Mutating a nanobody against a KfrA domain protein

The target is a KfrA N-terminal DNA-binding domain-containing protein from an unclassified Microbacterium.

Target sequence, possibly one domain of the protein: MSIKPAAVSDDVFERVLAAIEVMAGSATLRRTKREIEKVAGLAHATVARAFAQDLREPTRYAINERFNALQGETGGLSAEGVEERNKDEQLEQGKERIKVLEGERAVHLQTIYALWLASQPDQSAAPIVRIKRPRSPNLQ

Starting nanobody, numbered sequentially along the chain: QVQLQESGGGLVQPGGSLRLSCAASGDDFVIIRMGWYRQSPGKQRELVATIGILGITKHVYSVKGRFTISRENAKNAWYLQMNSLKPEDTGVYYCHAKLLPGGDSWGQGTQVTVSS

Co-folded model of the target and the binder:
Amino acid sequence: MSIKPAAVSDDVFERVLAAIEVMAGSATLRRTKREIEKVAGLAHATVARAFAQDLREPTRYAINERFNALQGETGGLSAEGVEERNKDEQLEQGKERIKVLEGERAVHLQTIYALWLASQPDQSAAPIVRIKRPRSPNLQ
Amino acid sequence: QVQLQESGGGLVQPGGSLRLSCAASGDDFVIIRMGWYRQSPGKQRELVATIGILGITKHVYSVKGRFTISRENAKNAWYLQMNSLKPEDTGVYYCHAKLLPGGDSWGQGTQVTVSS
């Protein structure tokens, strides 16, 4: 015969809820259940039981609903972590845009050269030796 | 830490009213439950009323319907409105805060005397 586990107290739910609100107001705290354990000063098993109980028998504290709203699309990152991810994404997008623009520049240079060739009369009467090496940088 | 300061106690006739106030101050504190306790001469300190993080109140039976606990979260303050006071309500009233992640803070107490 197994002993029925004790119901989670109102004190535990209040501490979990307070932790969620502290985390919502913090730029640095991660938005995870592990962080709730630290902020609320509760054991992992106690927090797990509170969330499980709230899921089975929704309480006035609604900690599952509130935690899901807190976490949102952050993946558990803090507000600072989300901002850093966004900056990293913007940097990567910028790198890709530069790559695209460099490709377009190459095409434009090919087009300019082709137009230049098409506009050239065949005027090479004197023997001119064309040197493939780049010219000195002090000339454009 | 947190310091609690009560105010609003005094002498009042039976049937009268008083409003107690408690203000919390300090650095880096979170209060999860606010309360009022009282200690009558020759008795142990007893709970009067509490208000939790969701605003849910609890009152001891002897004051139910006469006393109302309330809070003002923006000011870190809570109040006890005491109506229809009786001589049995005489005592020292203490504000109390339950803190996160744990611990309690207490005020120094304010005297409430109800006498004809």

All structures here are computed, and every binding outcome is inferred from them rather than measured.

1. Binder R33 in CDR1 forms salt bridges with target D11 and E14, while G102 in CDR3 grazes target R15. What do R33H and G102E do together? Result: Predicted binding is weaker, and the starting sequence remains the working design. The variant has no reliable pose. Short, mostly neutral histidine probably cannot replace arginine's charge pairing, though G102E may share the blame.

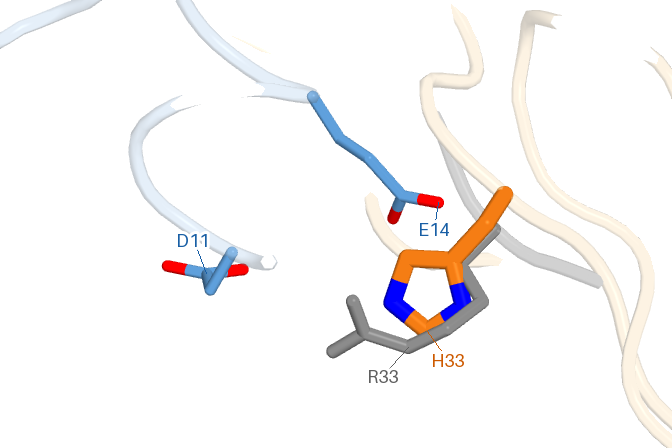
R33H beside target D11 and E14, with the old side chain gray, the new one orange and target residues blue. In every panel, a dashed line is a polar contact in that particular model; the description keeps to bonds found in a majority of the models.

2. Binder G52 in CDR2 only brushes target E14, and P101 in CDR3 makes a backbone hydrogen bond to target R15. How do G52N and P101Q fare? Result: Predicted affinity is higher, and both mutations enter the working design. N52 packs against E14 and hydrogen-bonds to it. Q101 keeps the R15 bond and adds one to the backbone of target V39, while binder L100 gains a backbone bond to R15. Either new amide could help by reaching polar partners that glycine and proline cannot.

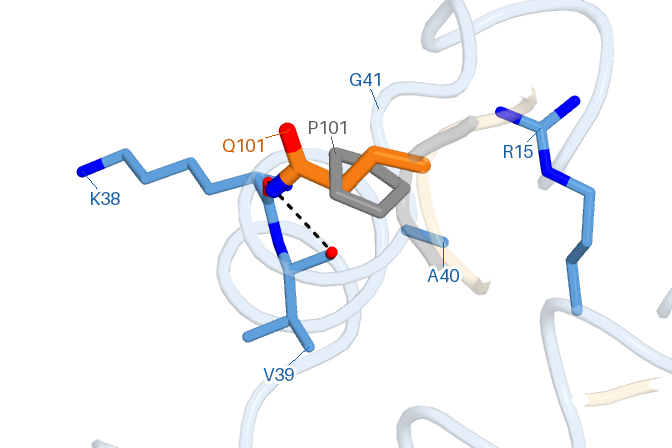
P101Q with target R15 and K38 through G41.

3. Binder L100 in CDR3 lies against target R15, A18, V39 and A40. Does moving its branch point with L100I matter? Result: The mutation is predicted to improve binding and is carried forward. I100 retains the backbone bond but trades packing on R15 for target A19, and binder Q101 now meets target G41. Isoleucine's shape seems to suit this mostly nonpolar patch better.

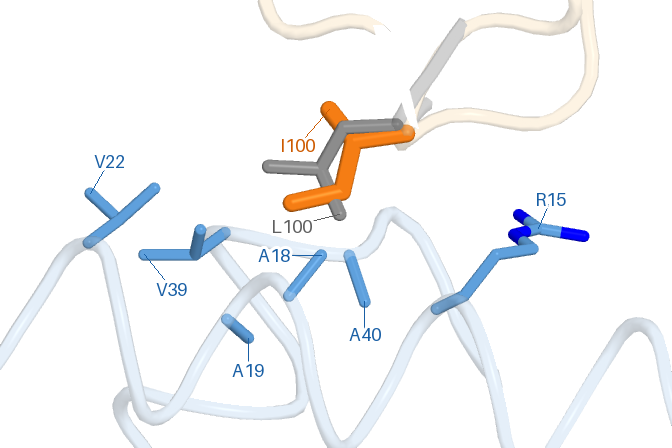
L100I among target R15, A18, A19, V22, V39 and A40.

4. Binder V30 in CDR1 rests on target V22, and R33 pairs with target D11 and E14. What follows from V30W with R33N? Result: Predicted affinity is lower, so neither is kept. W30 still meets V22, but N33 scarcely reaches E14. The missing salt bridges are the likelier cause, although tryptophan's bulk is not tested separately.

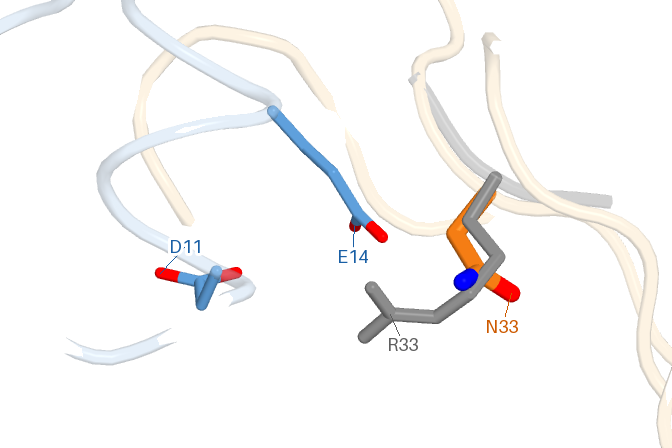
R33N beside target D11 and E14.

5. Binder I32 in CDR1 packs against target E14 and R15, and I100 covers target A18, A19, V39 and A40. What happens with I32V and I100H? Result: Predicted binding is much weaker, and the working design stands. V32 holds its contacts and adds A18. H100 keeps its backbone bond but packs only against V39, and binder Q101 loses a hydrogen bond to the target K38 backbone. A flat, polar ring probably fits this patch poorly.

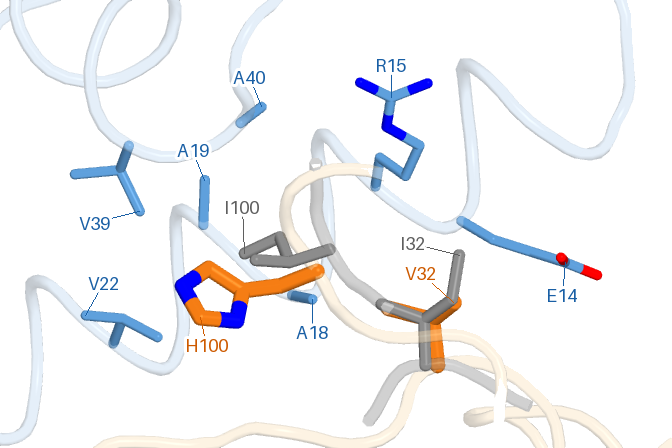
I100H and I32V with nearby target residues, including R15, A18 and V39.

6. Binder I100 sits on that same patch, and G102 lightly touches target R15. What if I100L restores leucine alongside G102N? Result: The pair is predicted to impair binding sharply and is dropped. L100 misses target A18 and A19, N102 finds no stable partner, and binder Q101 loses its R15 bond. This agrees with variant 3, though replacing glycine may also strain the loop.

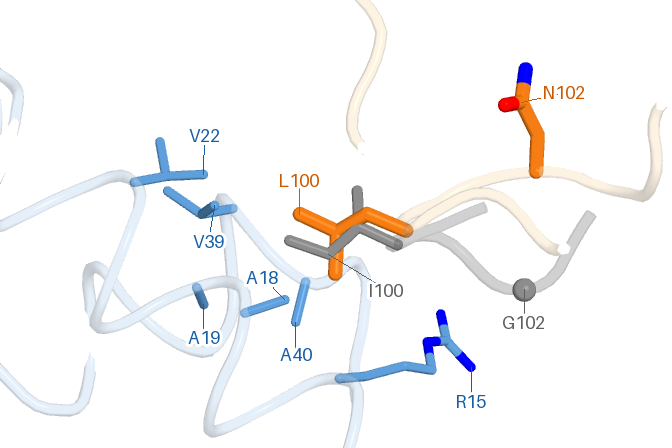
I100L and G102N near target R15, A18, A19, V39 and A40.

7. Binder I56 in CDR2 touches target R60, while Q101 hydrogen-bonds to target R15 and the backbone of K38 and V39. How do I56W and Q101W compare? Result: Predicted affinity is far lower, leaving the working design unchanged. W56 reaches target Y61 as well as R60, but W101 merely skims R15 and A40. The extra aromatic contact apparently cannot offset the lost hydrogen bonds.

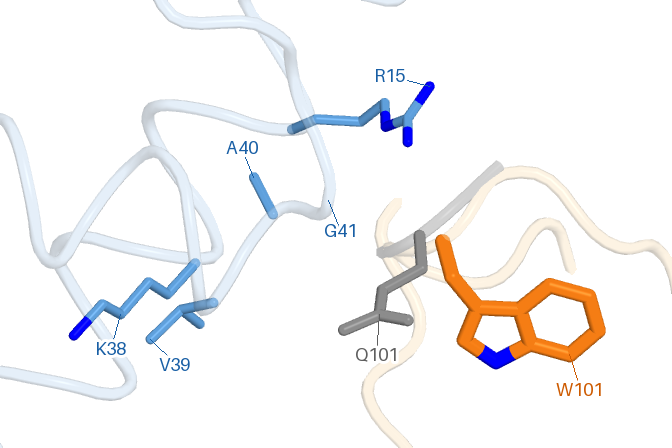
Q101W with target R15 and K38 through G41.

8. Binder I32 leans on target E14 and R15. What does I32N do alone? Result: Predicted binding is much weaker, and isoleucine stays. No dependable pose emerges, so contacts cannot explain the loss. Asparagine may be too polar, or wrongly shaped, to pack along these charged residues' carbon stems.

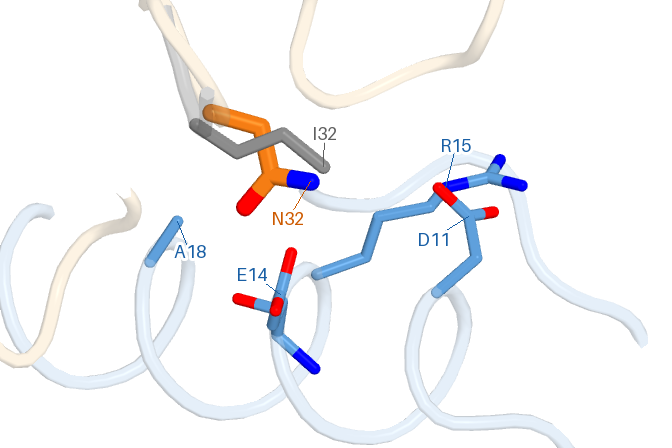
I32N among target D11, E14, R15 and A18.

9. Binder I53 in CDR2 packs against target E14, L17 and A18, and G102 sits at the edge of target R15. What comes of I53T with G102H? Result: Predicted affinity falls steeply, and both are discarded. H102 gains packing and a hydrogen bond with R15, but binder Q101 loses its own bond there. T53 makes only glancing contact with target L17 and E21. Smaller, more polar threonine probably leaves this helix face poorly covered.

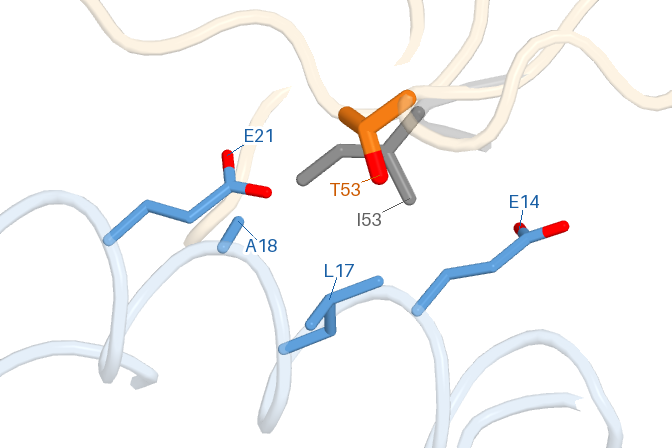
I53T with target E14, L17, A18 and E21.

10. Binder I32 still contacts target E14 and R15. What is the effect of trimming it with I32A? Result: Predicted binding is weaker, so the mutation is not kept. A32 reaches only R15. Binder K58 gains a salt bridge with target D10, but I53 and L54 lose contact with target E14 and R60, respectively. A lone methyl may be too small to seat the binder well.

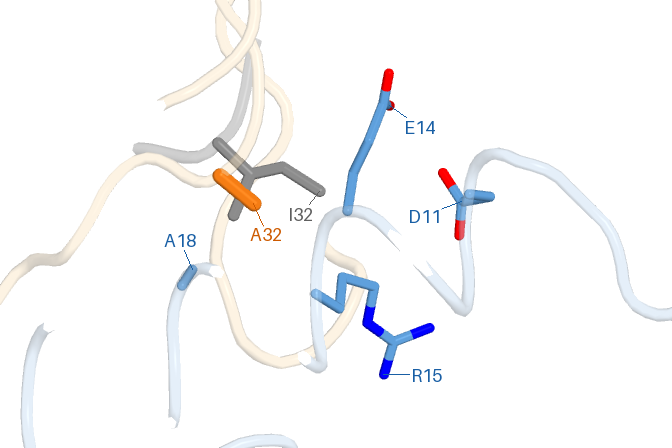
I32A among target D11, E14, R15 and A18.

11. Binder L54 in CDR2 nestles against target L17, R60 and Y61. How does L54R fare? Result: It is predicted to impair binding severely, and leucine stays. R54 forms a salt bridge with target E21 but lies near the like charge of target R66. Binder R33 loses its bridge to target D11, and N52 its bond to target E14. Abandoning leucine's hydrophobic site appears to shift the whole pose.

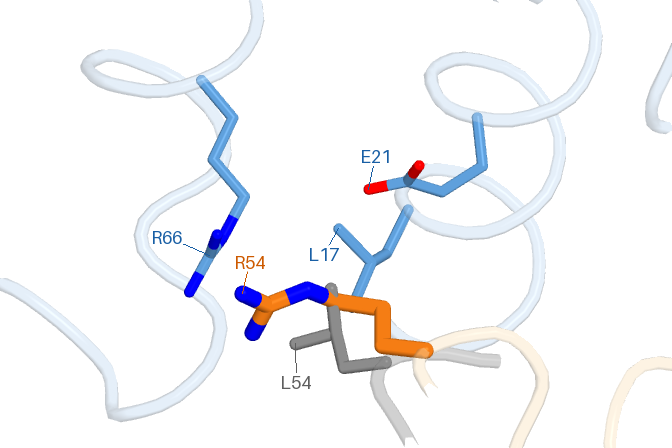
L54R with target L17, E21 and R66, the old binder laid onto the new pose.

12. Binder I32 and N52 both pack against target E14, with I32 also touching target R15 and N52 adding a hydrogen bond to E14. What do I32F and N52T change? Result: Predicted affinity is lower, and the working design holds. F32 extends to target D11, T52 packs without the hydrogen bond, and binder Q101 loses its R15 bond. Either the bulky ring or the missing amide could be responsible.

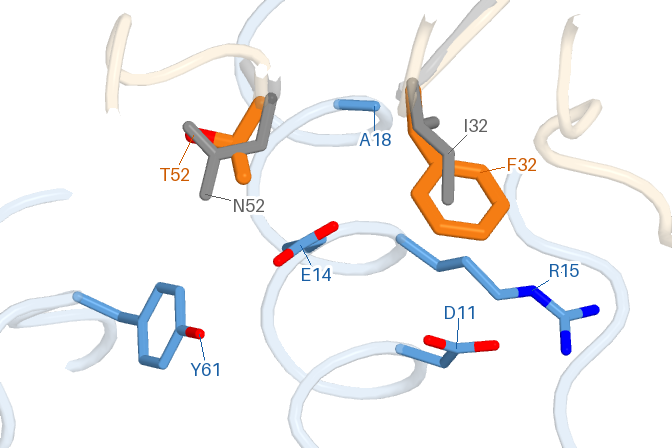
I32F and N52T with target D11, E14, R15, A18 and Y61.

13. Binder V30 touches target V22, and Q101 bonds to target R15 and the K38 and V39 backbone. What happens with V30N and Q101W? Result: Predicted binding is far weaker, and neither is retained. N30 still contacts V22, while W101 keeps only the backbone bond to R15. As in variant 7, losing glutamine's bonds is a plausible cause, though neither variant isolates it.

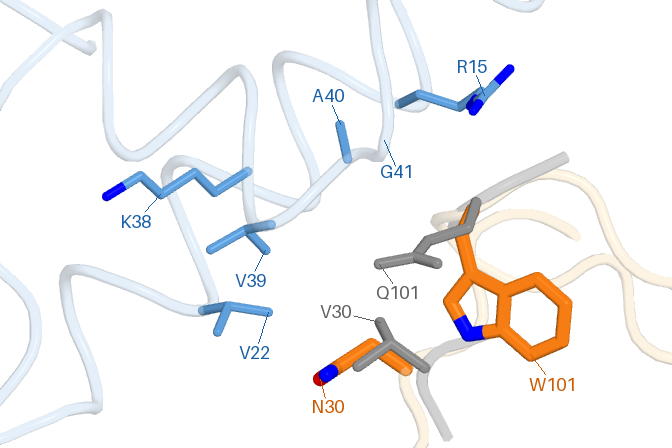
Q101W and V30N with target R15, V22 and K38 through G41.

14. Binder I32 lies against target E14 and R15, and K98 in CDR3 faintly contacts target D11. What do I32T and K98A bring? Result: Predicted affinity is higher, and both join the working design. T32 preserves the packing, A98 has no lasting target contact, and binder Q101 leaves target G41. These contacts do not explain the gain, and neither mutation can be credited alone. Threonine shares isoleucine's beta-branching, which may be why it fits where asparagine does not.

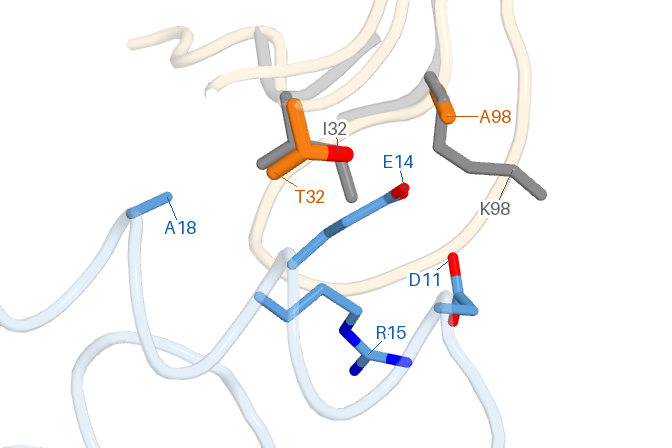
I32T and K98A with target D11, E14, R15 and A18.

15. Binder I56 rests on target R60, and L99 in CDR3 grazes target R15. Do I56T and L99F make a difference? Result: Predicted binding is about the same, so the working design is kept. T56 largely withdraws from R60, and F99 remains marginal at R15. Both positions seem peripheral.

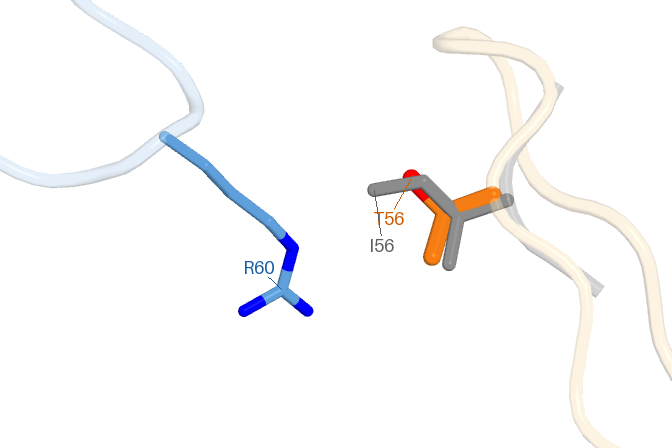
I56T beside target R60.

16. Binder D28 in CDR1 has no consistent target contact, while I56 touches target R60. What about D28N with I56T? Result: Predicted affinity is essentially unchanged, and neither is adopted. N28 also stays clear of the target, T56 again just brushes R60, and binder K58 comes near that like charge. The packing at position 56 probably contributes little.

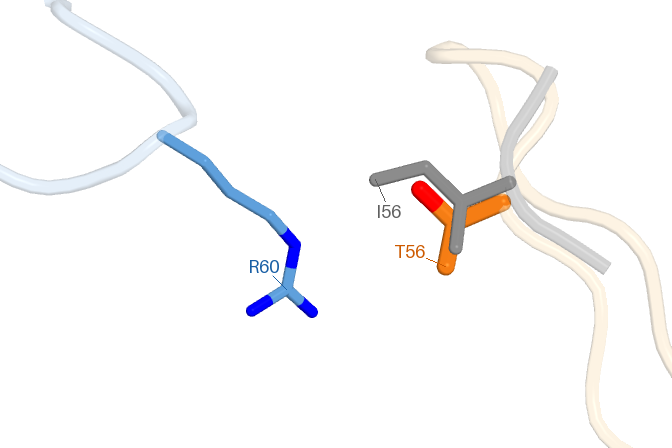
I56T with target R60.

The best design overall is variant 14, which carries I32T, G52N, K98A, L100I and P101Q. Its interface is confidently modelled, and its predicted binding is far stronger than that of the starting nanobody.

Final sequence: QVQLQESGGGLVQPGGSLRLSCAASGDDFVITRMGWYRQSPGKQRELVATINILGITKHVYSVKGRFTISRENAKNAWYLQMNSLKPEDTGVYYCHAALIQGGDSWGQGTQVTVSS

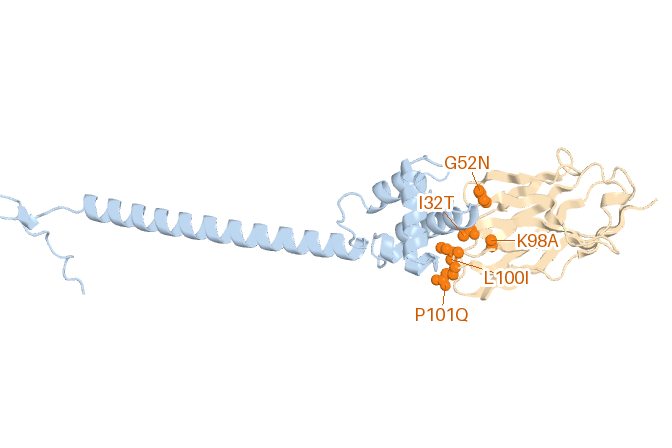
The final complex, with the target pale blue, the binder pale orange and side chains that differ from the start as orange spheres.

Against this target, the predictions favor nonpolar packing along the helix face around L17 and A18, flanked by charge pairs and hydrogen bonds. On the binder, that means I53 against target L17 and A18, L54 against target L17, R60 and Y61, and I100 against target A18 and A19. Arginine at 33 pairs with target D11 and E14, asparagine at 52 bonds to E14, and glutamine at 101 bonds to the target K38 and V39 backbone. Position 32 appears to prefer a beta-branched side chain, with threonine favored in combination with A98. V30 rests on target V22, while positions 28, 56 and 99 look tolerant of the substitutions tried.

The clearest things to avoid are asparagine or alanine at 32 and arginine at 54, and leucine at 100 fares worse than isoleucine. Paired mutations also argue, less directly, against replacing R33 or G102, and against threonine at 53, histidine at 100 or tryptophan at 101.